Scientist: The target is the molybdopterin synthase sulfur carrier subunit from Gammaproteobacteria, with the sequence: MTINVLFFAAFKEQLDCAELQIEAATVQTVADLQSMLIAKGDTWNKVLNTPSLLTAVNHTMVDSEYEIKAGDEVAFFPPVTGG

The starting minibinder is: SLKEKVILFFKKLSDLFKEADENGKYSEDELEEKIEDLAEEYGKGLSESKKRYLYNQGLLHLYRYEDKGYEKAKELIDEVINDKIDEIYEILKQ

Predicted starting complex, target first:
């Protein structure tokens, strides 16, 4: 049972990664997922510690305390300053 | 009502992507500006942070539109309207 993790915009390019899958049993919340990904390396640490990064689960914006379930799609993308 | 405005925001978002798909390409910057305009219009009376929340919802769907095309983007927006609108309303109502 997996979670699909997606990266958009500058995150996709900085990580050189558009998508990966995580075993659902290894994480409970968005914060848990972020911590796991941060541990992958220095670039992952820098990108996923971006202040005010945006997170969505199944097409809805969420905060880091949101509980993830098997089959969920989790997207991370950078904040954009309004026009 | 606020809930009706939120529903209209998502419906107008879908209309925007339909227009972009049918009439030729808007640039990503142009679409971002139009989404910000929608968030300002349908978020009237909300705090700046709540308007930003609507705008960020718009950006998520823009990236879906760019990845998967209009038909999938419409499907996902309709799913939000049908299944997630009460949750979004509660967040914005606070």
């Amino acid at each position: 049972m997996t979670i699909n993790v997606l990266f958009f915009a500058a995150f996709k390019e900085q990580l050189d990664c558009a998508e990966l899958q995580i075993e659902a049993a290894t994480v409970q919340t968005v914060a848990d997922l972020q911590s796991m990904l941060i541990a992958k390396g220095d670039t992952w640490n820098k990108v996923l510690n971006t202040p005010s990064l945006l997170t969505a689960v199944n097409h809805t914006m969420v905060d880091s305390e949101y509980e993830i379930k098997a089959g969920d799609e989790v997207a991370f993308f950078p904040p954009v300053t309004g026009g | 009502s606020l809930k009706e405005k939120v529903i209209l925001f998502f419906k107008k978002l879908s209309d925007l992507f339909k227009e972009a798909d049918e009439n030729g390409k808007y640039s990503e910057d142009e679409l971002e500006e139009k989404i910000e305009d929608l968030a300002e219009e349908y978020g009237k009376g909300l705090s700046e942070s709540k308007k930003r929340y609507l705008y960020n919802q718009g950006l998520l769907h823009l990236y879906r539109y760019e990845d998967k095309g209009y038909e999938k983007a419409k499907e996902l927006i309709d799913e939000v309207i049908n299944d997630k609108i009460d949750e979004i309303y509660e967040i914005l109502k606070q």

Colleague: All the structures and binding changes we discuss are computed predictions, not experimental observations.

Scientist: Does Arg52Glu, in the binder's third helix, impair binding?

Colleague: No, predicted binding is about the same. The starting design has no reliable placement on the target, and after this charge reversal Glu52 finds no lasting partner. The starting design remains our template, the best so far on which edits are made.

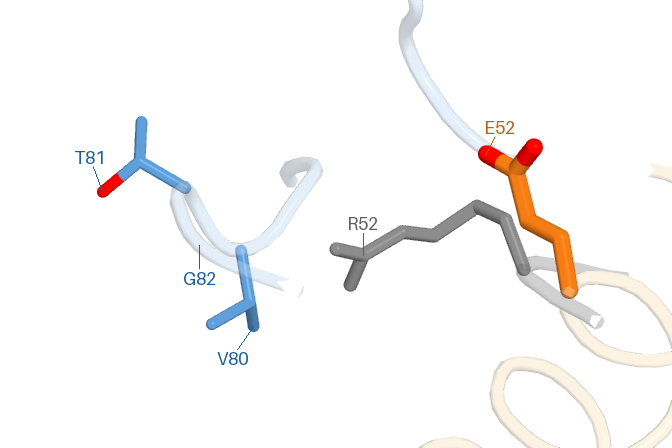
Arg52Glu is shown near target Val80, Thr81 and Gly82, with the old side chain gray, the new one orange and target residues blue. Here and below, any dashes link polar atoms that lie close in one sampled model; the description keeps to bonds found in a majority of the models.

Scientist: Summarise what Leu76His, in helix 4, does to binding.

Colleague: Predicted binding is essentially unaltered. The new histidine rests against target His59, but that contact brings no clear advantage, so the edit is left behind.

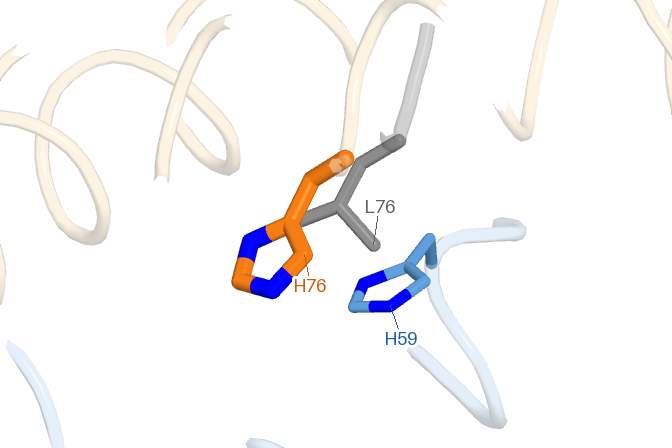
Leu76His is shown with target His59.

Scientist: How does Tyr63Gly, in helix 3, look?

Colleague: Poor; modelled binding deteriorates. Neither version docks convincingly, so contacts cannot explain it. Glycine removes the aromatic ring and tends to destabilise helices, and either could matter.

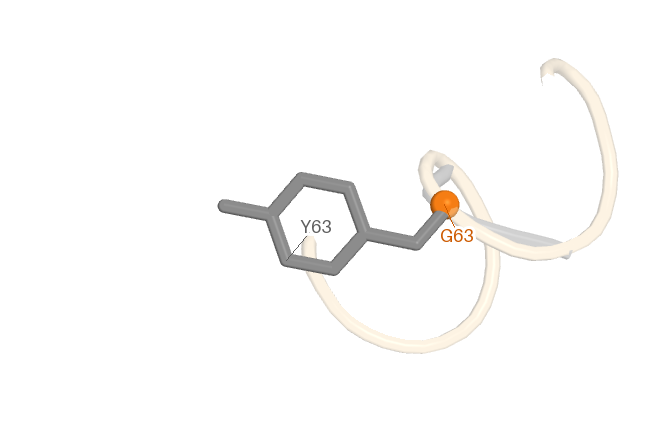
Tyr63Gly is shown with the old binder laid onto the new pose and no target residue close enough to draw.

Scientist: Does Arg64Tyr, next along that helix, improve binding?

Colleague: Yes, the predicted gain is large, and the binder now has a well-defined placement. Tyr64 lies against target Leu6, Phe8 and His59 and hydrogen-bonds to target Glu73. Tyrosine seems to suit this mixed patch, offering a ring to the hydrophobic strand residues and a hydroxyl to the nearby acid. This candidate becomes the template.

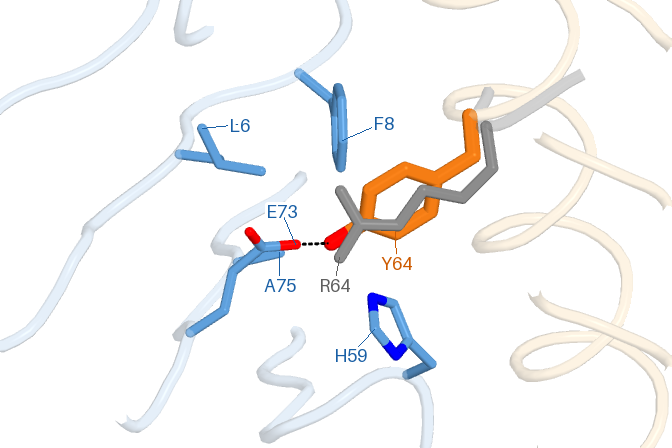
Arg64Tyr is shown with target Leu6, Phe8, His59, Glu73 and Ala75.

Scientist: Does Gln57Val, also in helix 3, impair binding?

Colleague: No, binding is predicted to stay intact. Gln57 packs against target Met61, whereas valine only grazes it, and binder Asn56 loses its contact with that methionine. The looser packing seems tolerated, but with nothing gained we keep glutamine.

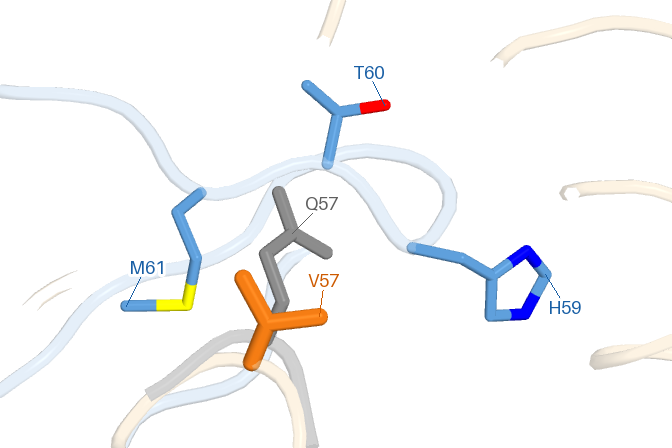
Gln57Val is shown with target His59, Thr60 and Met61.

Scientist: What is the binding consequence of the neighbouring edit, Asn56Ile?

Colleague: Greatly reduced binding, by prediction. Asn56 sits against target Leu54 and Met61, and isoleucine keeps both while reaching target Phe77 and Val80. However, binder Leu60 trades target Met61 for Phe8, and binder Glu32 leaves target Val80. The hydrophobic replacement may shift how the helix sits, at a cost its extra contacts do not repay.

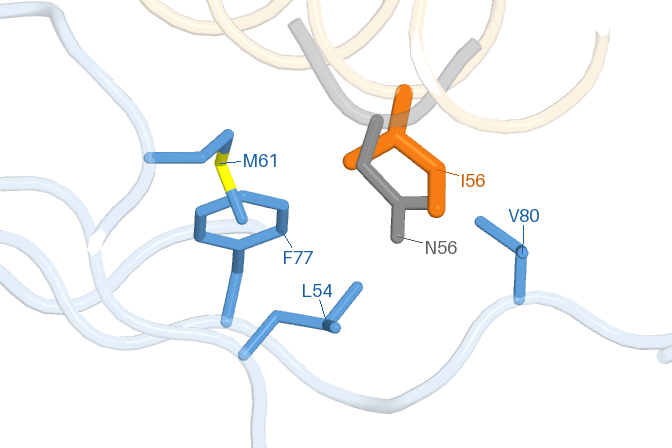
Asn56Ile is shown with target Leu54, Met61, Phe77 and Val80.

Scientist: How does Leu59Tyr, in the same helix, look for binding?

Colleague: Unfavorable, with weaker binding expected. Both side chains meet Val80 in a target loop, and binder Gln57 gains a contact with target Thr60. Those contacts do not explain the decline, though the larger ring may fit less comfortably than leucine.

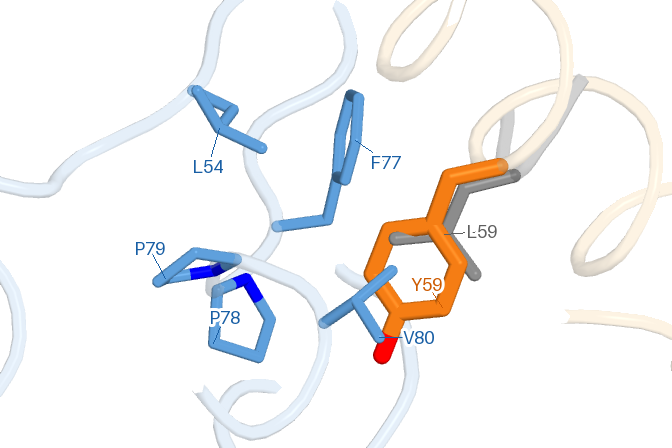
Leu59Tyr is shown with target Leu54, Phe77, Pro78, Pro79 and Val80.

Scientist: Does Gly24Lys/Glu32Tyr/His61Trp/Tyr64Lys improve binding?

Colleague: No, it makes computed binding much worse. Lys64 forms a salt bridge with target Glu73 and still touches Phe8, but lacks tyrosine's packing against target Leu6 and His59. Trp61 leans on target His59, where binder His61 hydrogen-bonds to the backbone. Tyr32 in helix 2 keeps the contact with target Val80, Lys24 in a loop has no steady partner, and binder Lys84 gains target Asn58. Losing the Tyr64 ring is a plausible cause, but these edits cannot be judged separately.

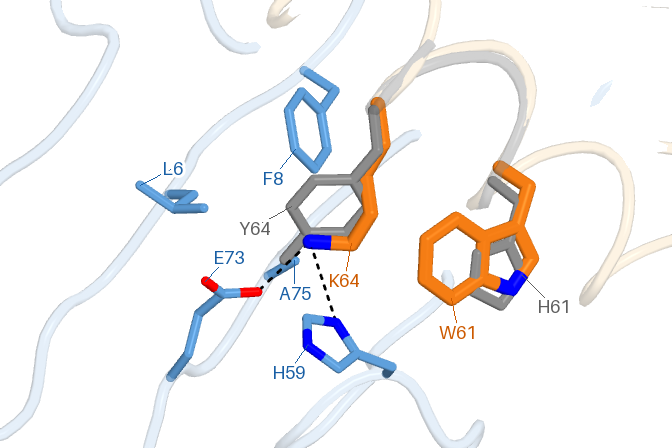
Tyr64Lys and His61Trp are shown with target Leu6, Phe8, His59, Glu73 and Ala75.

Scientist: Does Tyr63Ile impair binding?

Colleague: Yes, predicted binding is severely impaired. Tyr63 covers target Phe8, Ala9 and Phe77. Isoleucine retains the phenylalanines but misses Ala9, and binder Tyr64 loses target Leu6. Since glycine also does worse here, I infer that the broad ring matters and hydrophobic character alone is insufficient.

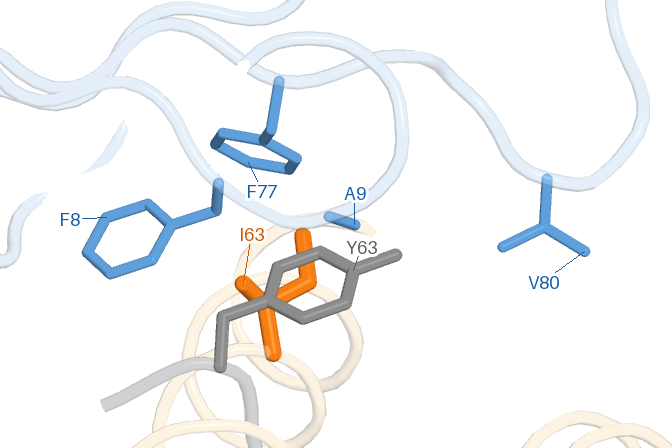
Tyr63Ile is shown with target Phe8, Ala9, Phe77 and Val80.

Scientist: Summarise the effect of Glu32Tyr/Gly45Lys/Tyr55Leu/Glu79Lys.

Colleague: Little change in modelled binding. Binder position 32 touches target Val80 either way, and loop position 45 has no stable contact. Leu55 in helix 3 gives up tyrosine's packing against target Val80, while Lys79 in helix 4 loses a faint contact with target His59. Those contacts look dispensable, unless the edits offset one another. The template stays.

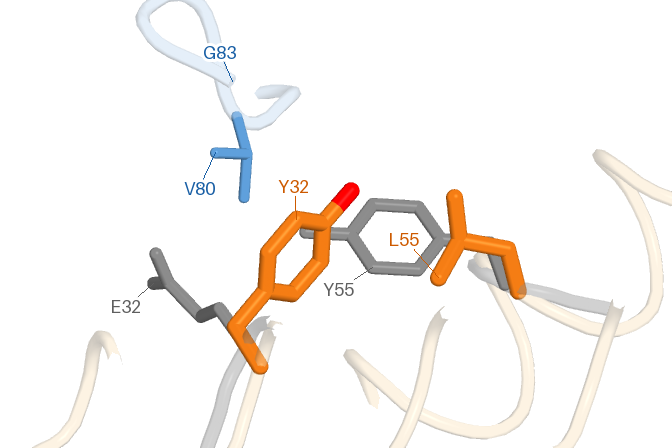
Glu32Tyr and Tyr55Leu are shown with target Val80 and Gly83.

Scientist: How does Leu76Ile look?

Colleague: Promising: predicted binding improves, and Ile76 joins Tyr64 in the template. Both isomers pack against target His59, so the contacts do not reveal why. Branching closer to the backbone may give a better local fit.

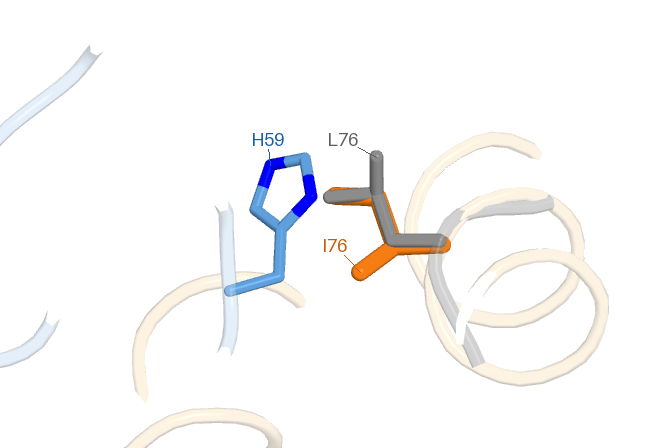
Leu76Ile is shown with target His59.

Scientist: Does Tyr53His/Asn56Leu/Tyr63Ile/Glu79Leu improve binding?

Colleague: No, binding is expected to be far worse, and this candidate has no dependable docking position. In the template, Tyr53 in helix 3 packs against target Met61 and hydrogen-bonds to its backbone, Asn56 meets target Leu54 and Met61, Tyr63 covers the patch around target Phe8, and Glu79 brushes target His59. Tyr63Ile is damaging alone and probably contributes, but each edit's share is unknown.

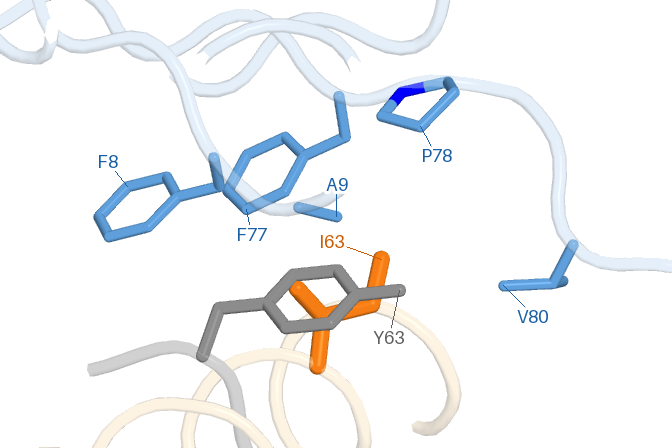
Tyr63Ile is shown with target Phe8, Ala9, Phe77, Pro78 and Val80.

Scientist: Does His61Ser, in helix 3, impair binding?

Colleague: No, computed binding holds steady. In this template, binder His61 only skims target His59. Serine loses that touch, while binder Gln57 gains hydrogen bonds to the backbone of target His59 and Met61. These bring no clear net benefit, so the template is unchanged.

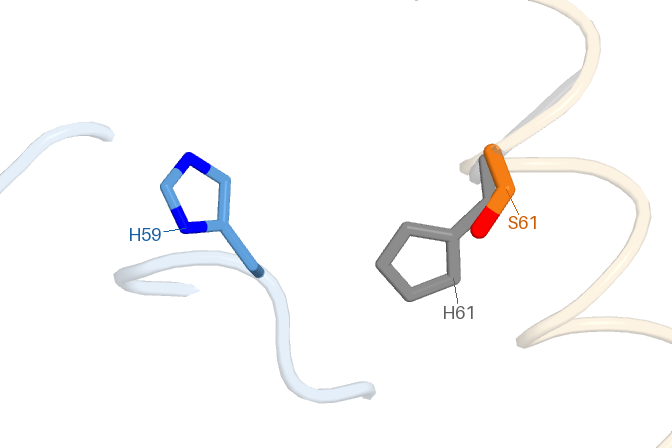
His61Ser is shown with target His59.

Scientist: What is the consequence of Glu32Ile/Glu36Arg/Glu41Lys/His61Met?

Colleague: Enhanced binding is predicted, and all four edits enter the template. In helix 2, Ile32 packs against target Val80, which glutamate only grazes in the preceding template. Arg36 reaches target Gly83, where glutamate has no steady contact, and position 41 remains without a partner. Binder Met61 lightly touches target His59, as histidine does, and binder Gln57 again gains the backbone hydrogen bonds.

Those bonds also appear with His61Ser without a gain, so helix 2 may matter here: isoleucine suits a valine, and arginine could favor the carboxylate at the target's chain end. No candidate isolates these edits, though.

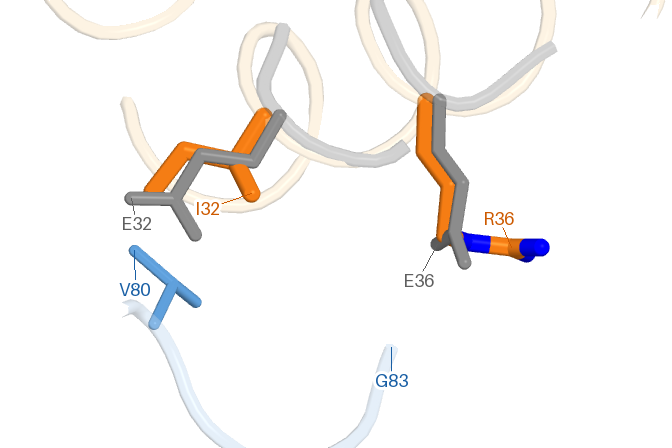
Glu36Arg and Glu32Ile are shown with target Val80 and Gly83.

Scientist: How does Asn56Leu look on its own?

Colleague: Poor; predicted binding weakens. Leucine keeps asparagine's contacts with target Leu54 and Met61. However, that methionine loses its backbone hydrogen bond with binder Tyr53 and its packing with binder Leu60. New contacts from binder Met61 to target His59 and binder Lys84 to target Thr60 apparently do not compensate. As with isoleucine, a hydrophobic replacement seems to unsettle the neighbours.

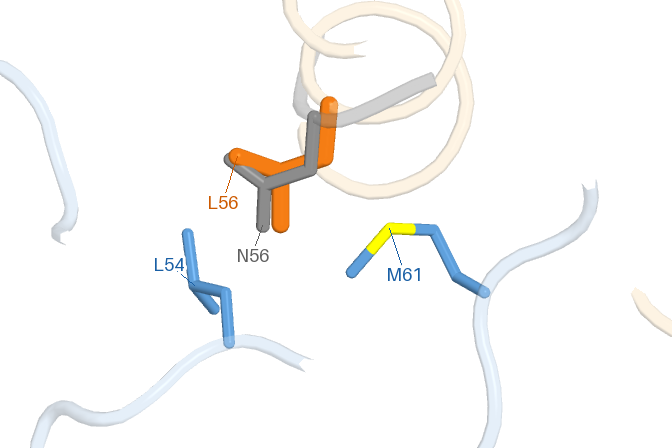
Asn56Leu is shown with target Leu54 and Met61.

Scientist: Does Asp67Glu, in helix 3, improve binding?

Colleague: No, the prediction is roughly neutral. Both acids touch target Phe8 and form a salt bridge with Lys12 in a target helix. The longer glutamate adds packing against that lysine, but the shared charge is probably what counts. We keep Asp67.

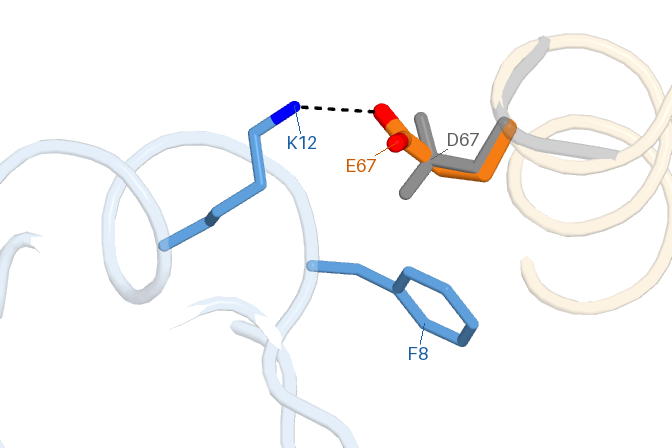
Asp67Glu is shown with target Phe8 and Lys12.

Scientist: Does Tyr65Phe/Tyr70Phe/Ile76Lys/Glu87Ile impair binding?

Colleague: Yes, modelled binding falls sharply. Binder positions 65 in helix 3 and 70 in helix 4 make no lasting target contact either way. Further along helix 4, Lys76 still meets target His59, and position 87 still brushes target Thr60. The losses lie elsewhere: binder Leu60 leaves target Met61, binder Tyr64 leaves target His59, and binder Lys84 loses its hydrogen bond to the backbone of target Asn58. A charge at position 76 might disturb this region, but the other edits could contribute.

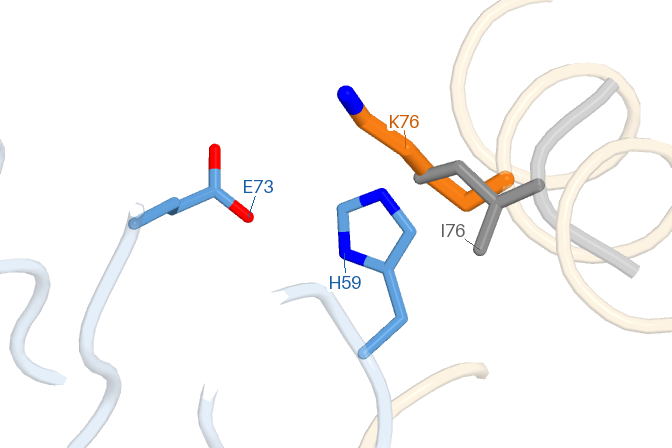
Ile76Lys is shown with target His59 and Glu73.

Scientist: Summarise the effect of Val6Ile, in helix 1.

Colleague: Essentially unaltered binding is expected. Neither side chain engages the target, and although binder Leu60 loses its contact with target Met61, that seems to cost little here. Val6 stays.

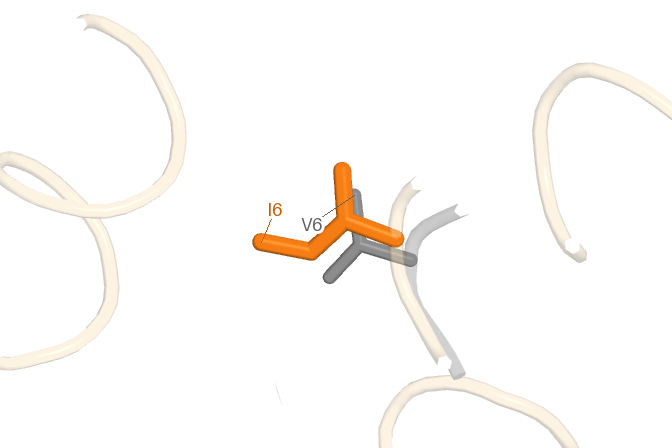
Val6Ile is shown with no target residue close enough to draw.

Scientist: How does Arg36Val/Tyr55Met/Asn56Tyr/Met61Val look?

Colleague: Very poor; predicted binding deteriorates greatly. Binder positions 36, 55 and 61 lose touch with target Gly83, Val80 and His59 respectively, though the latter two contacts are already faint. Tyr56 still meets target Leu54 and Met61, but binder Tyr53 loses its backbone hydrogen bond and binder Leu60 leaves target Phe8 and Met61. The resemblance to Asn56Leu makes position 56 a suspect, without proving it responsible.

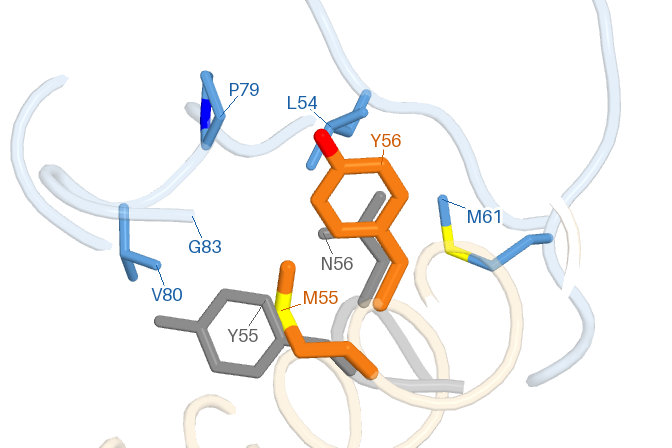
Asn56Tyr and Tyr55Met are shown with target Leu54, Met61, Pro79, Val80 and Gly83.

Scientist: Which design is best overall?

Colleague: The one carrying Glu32Ile/Glu36Arg/Glu41Lys/His61Met/Arg64Tyr/Leu76Ile. It has a confidently modelled interface and is predicted to bind far better than the starting design.

Its sequence is: SLKEKVILFFKKLSDLFKEADENGKYSEDELIEKIRDLAEKYGKGLSESKKRYLYNQGLLMLYYYEDKGYEKAKEIIDEVINDKIDEIYEILKQ

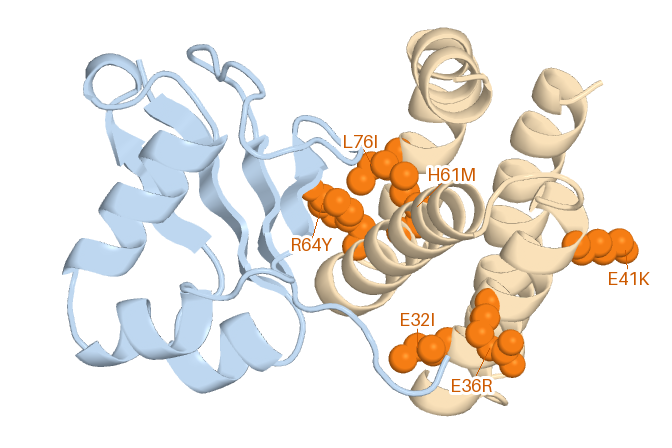
The whole final complex is shown with the target pale blue, the binder pale orange and side chains that differ from the start as orange spheres.

Scientist: What does this target want from a binder?

Colleague: The predictions favor a helix laid against the target's strands, with tyrosines at binder positions 63 and 64. Tyr63 covers target Phe8, Ala9 and Phe77, while Tyr64 combines packing around target Phe8 with a hydrogen bond to Glu73. Binder Leu60 lies among target Phe8, Ala56, His59, Met61 and Phe77, and either acid at binder position 67 pairs with target Lys12.

Around target Met61, they favor the small, polar Asn56 on the binder. Binder Tyr53, Gln57 and Lys84 hydrogen-bond to the backbone of this target loop, and binder Glu79 to its His59, although positions 57 and 79 tolerate changes in earlier templates. Isoleucine is preferred to leucine at binder position 76, beside target His59, and leucine to tyrosine at binder position 59, beside target Val80. Binder Ile32 and Arg36 extend the interface along the target's tail, though they are supported only as part of a group.

The predictions argue against removing either central tyrosine or putting a hydrophobic residue at binder position 56 and, less certainly, against lysine at 76. They also caution against judging an edit by its own added contacts, since its neighbours can lose theirs.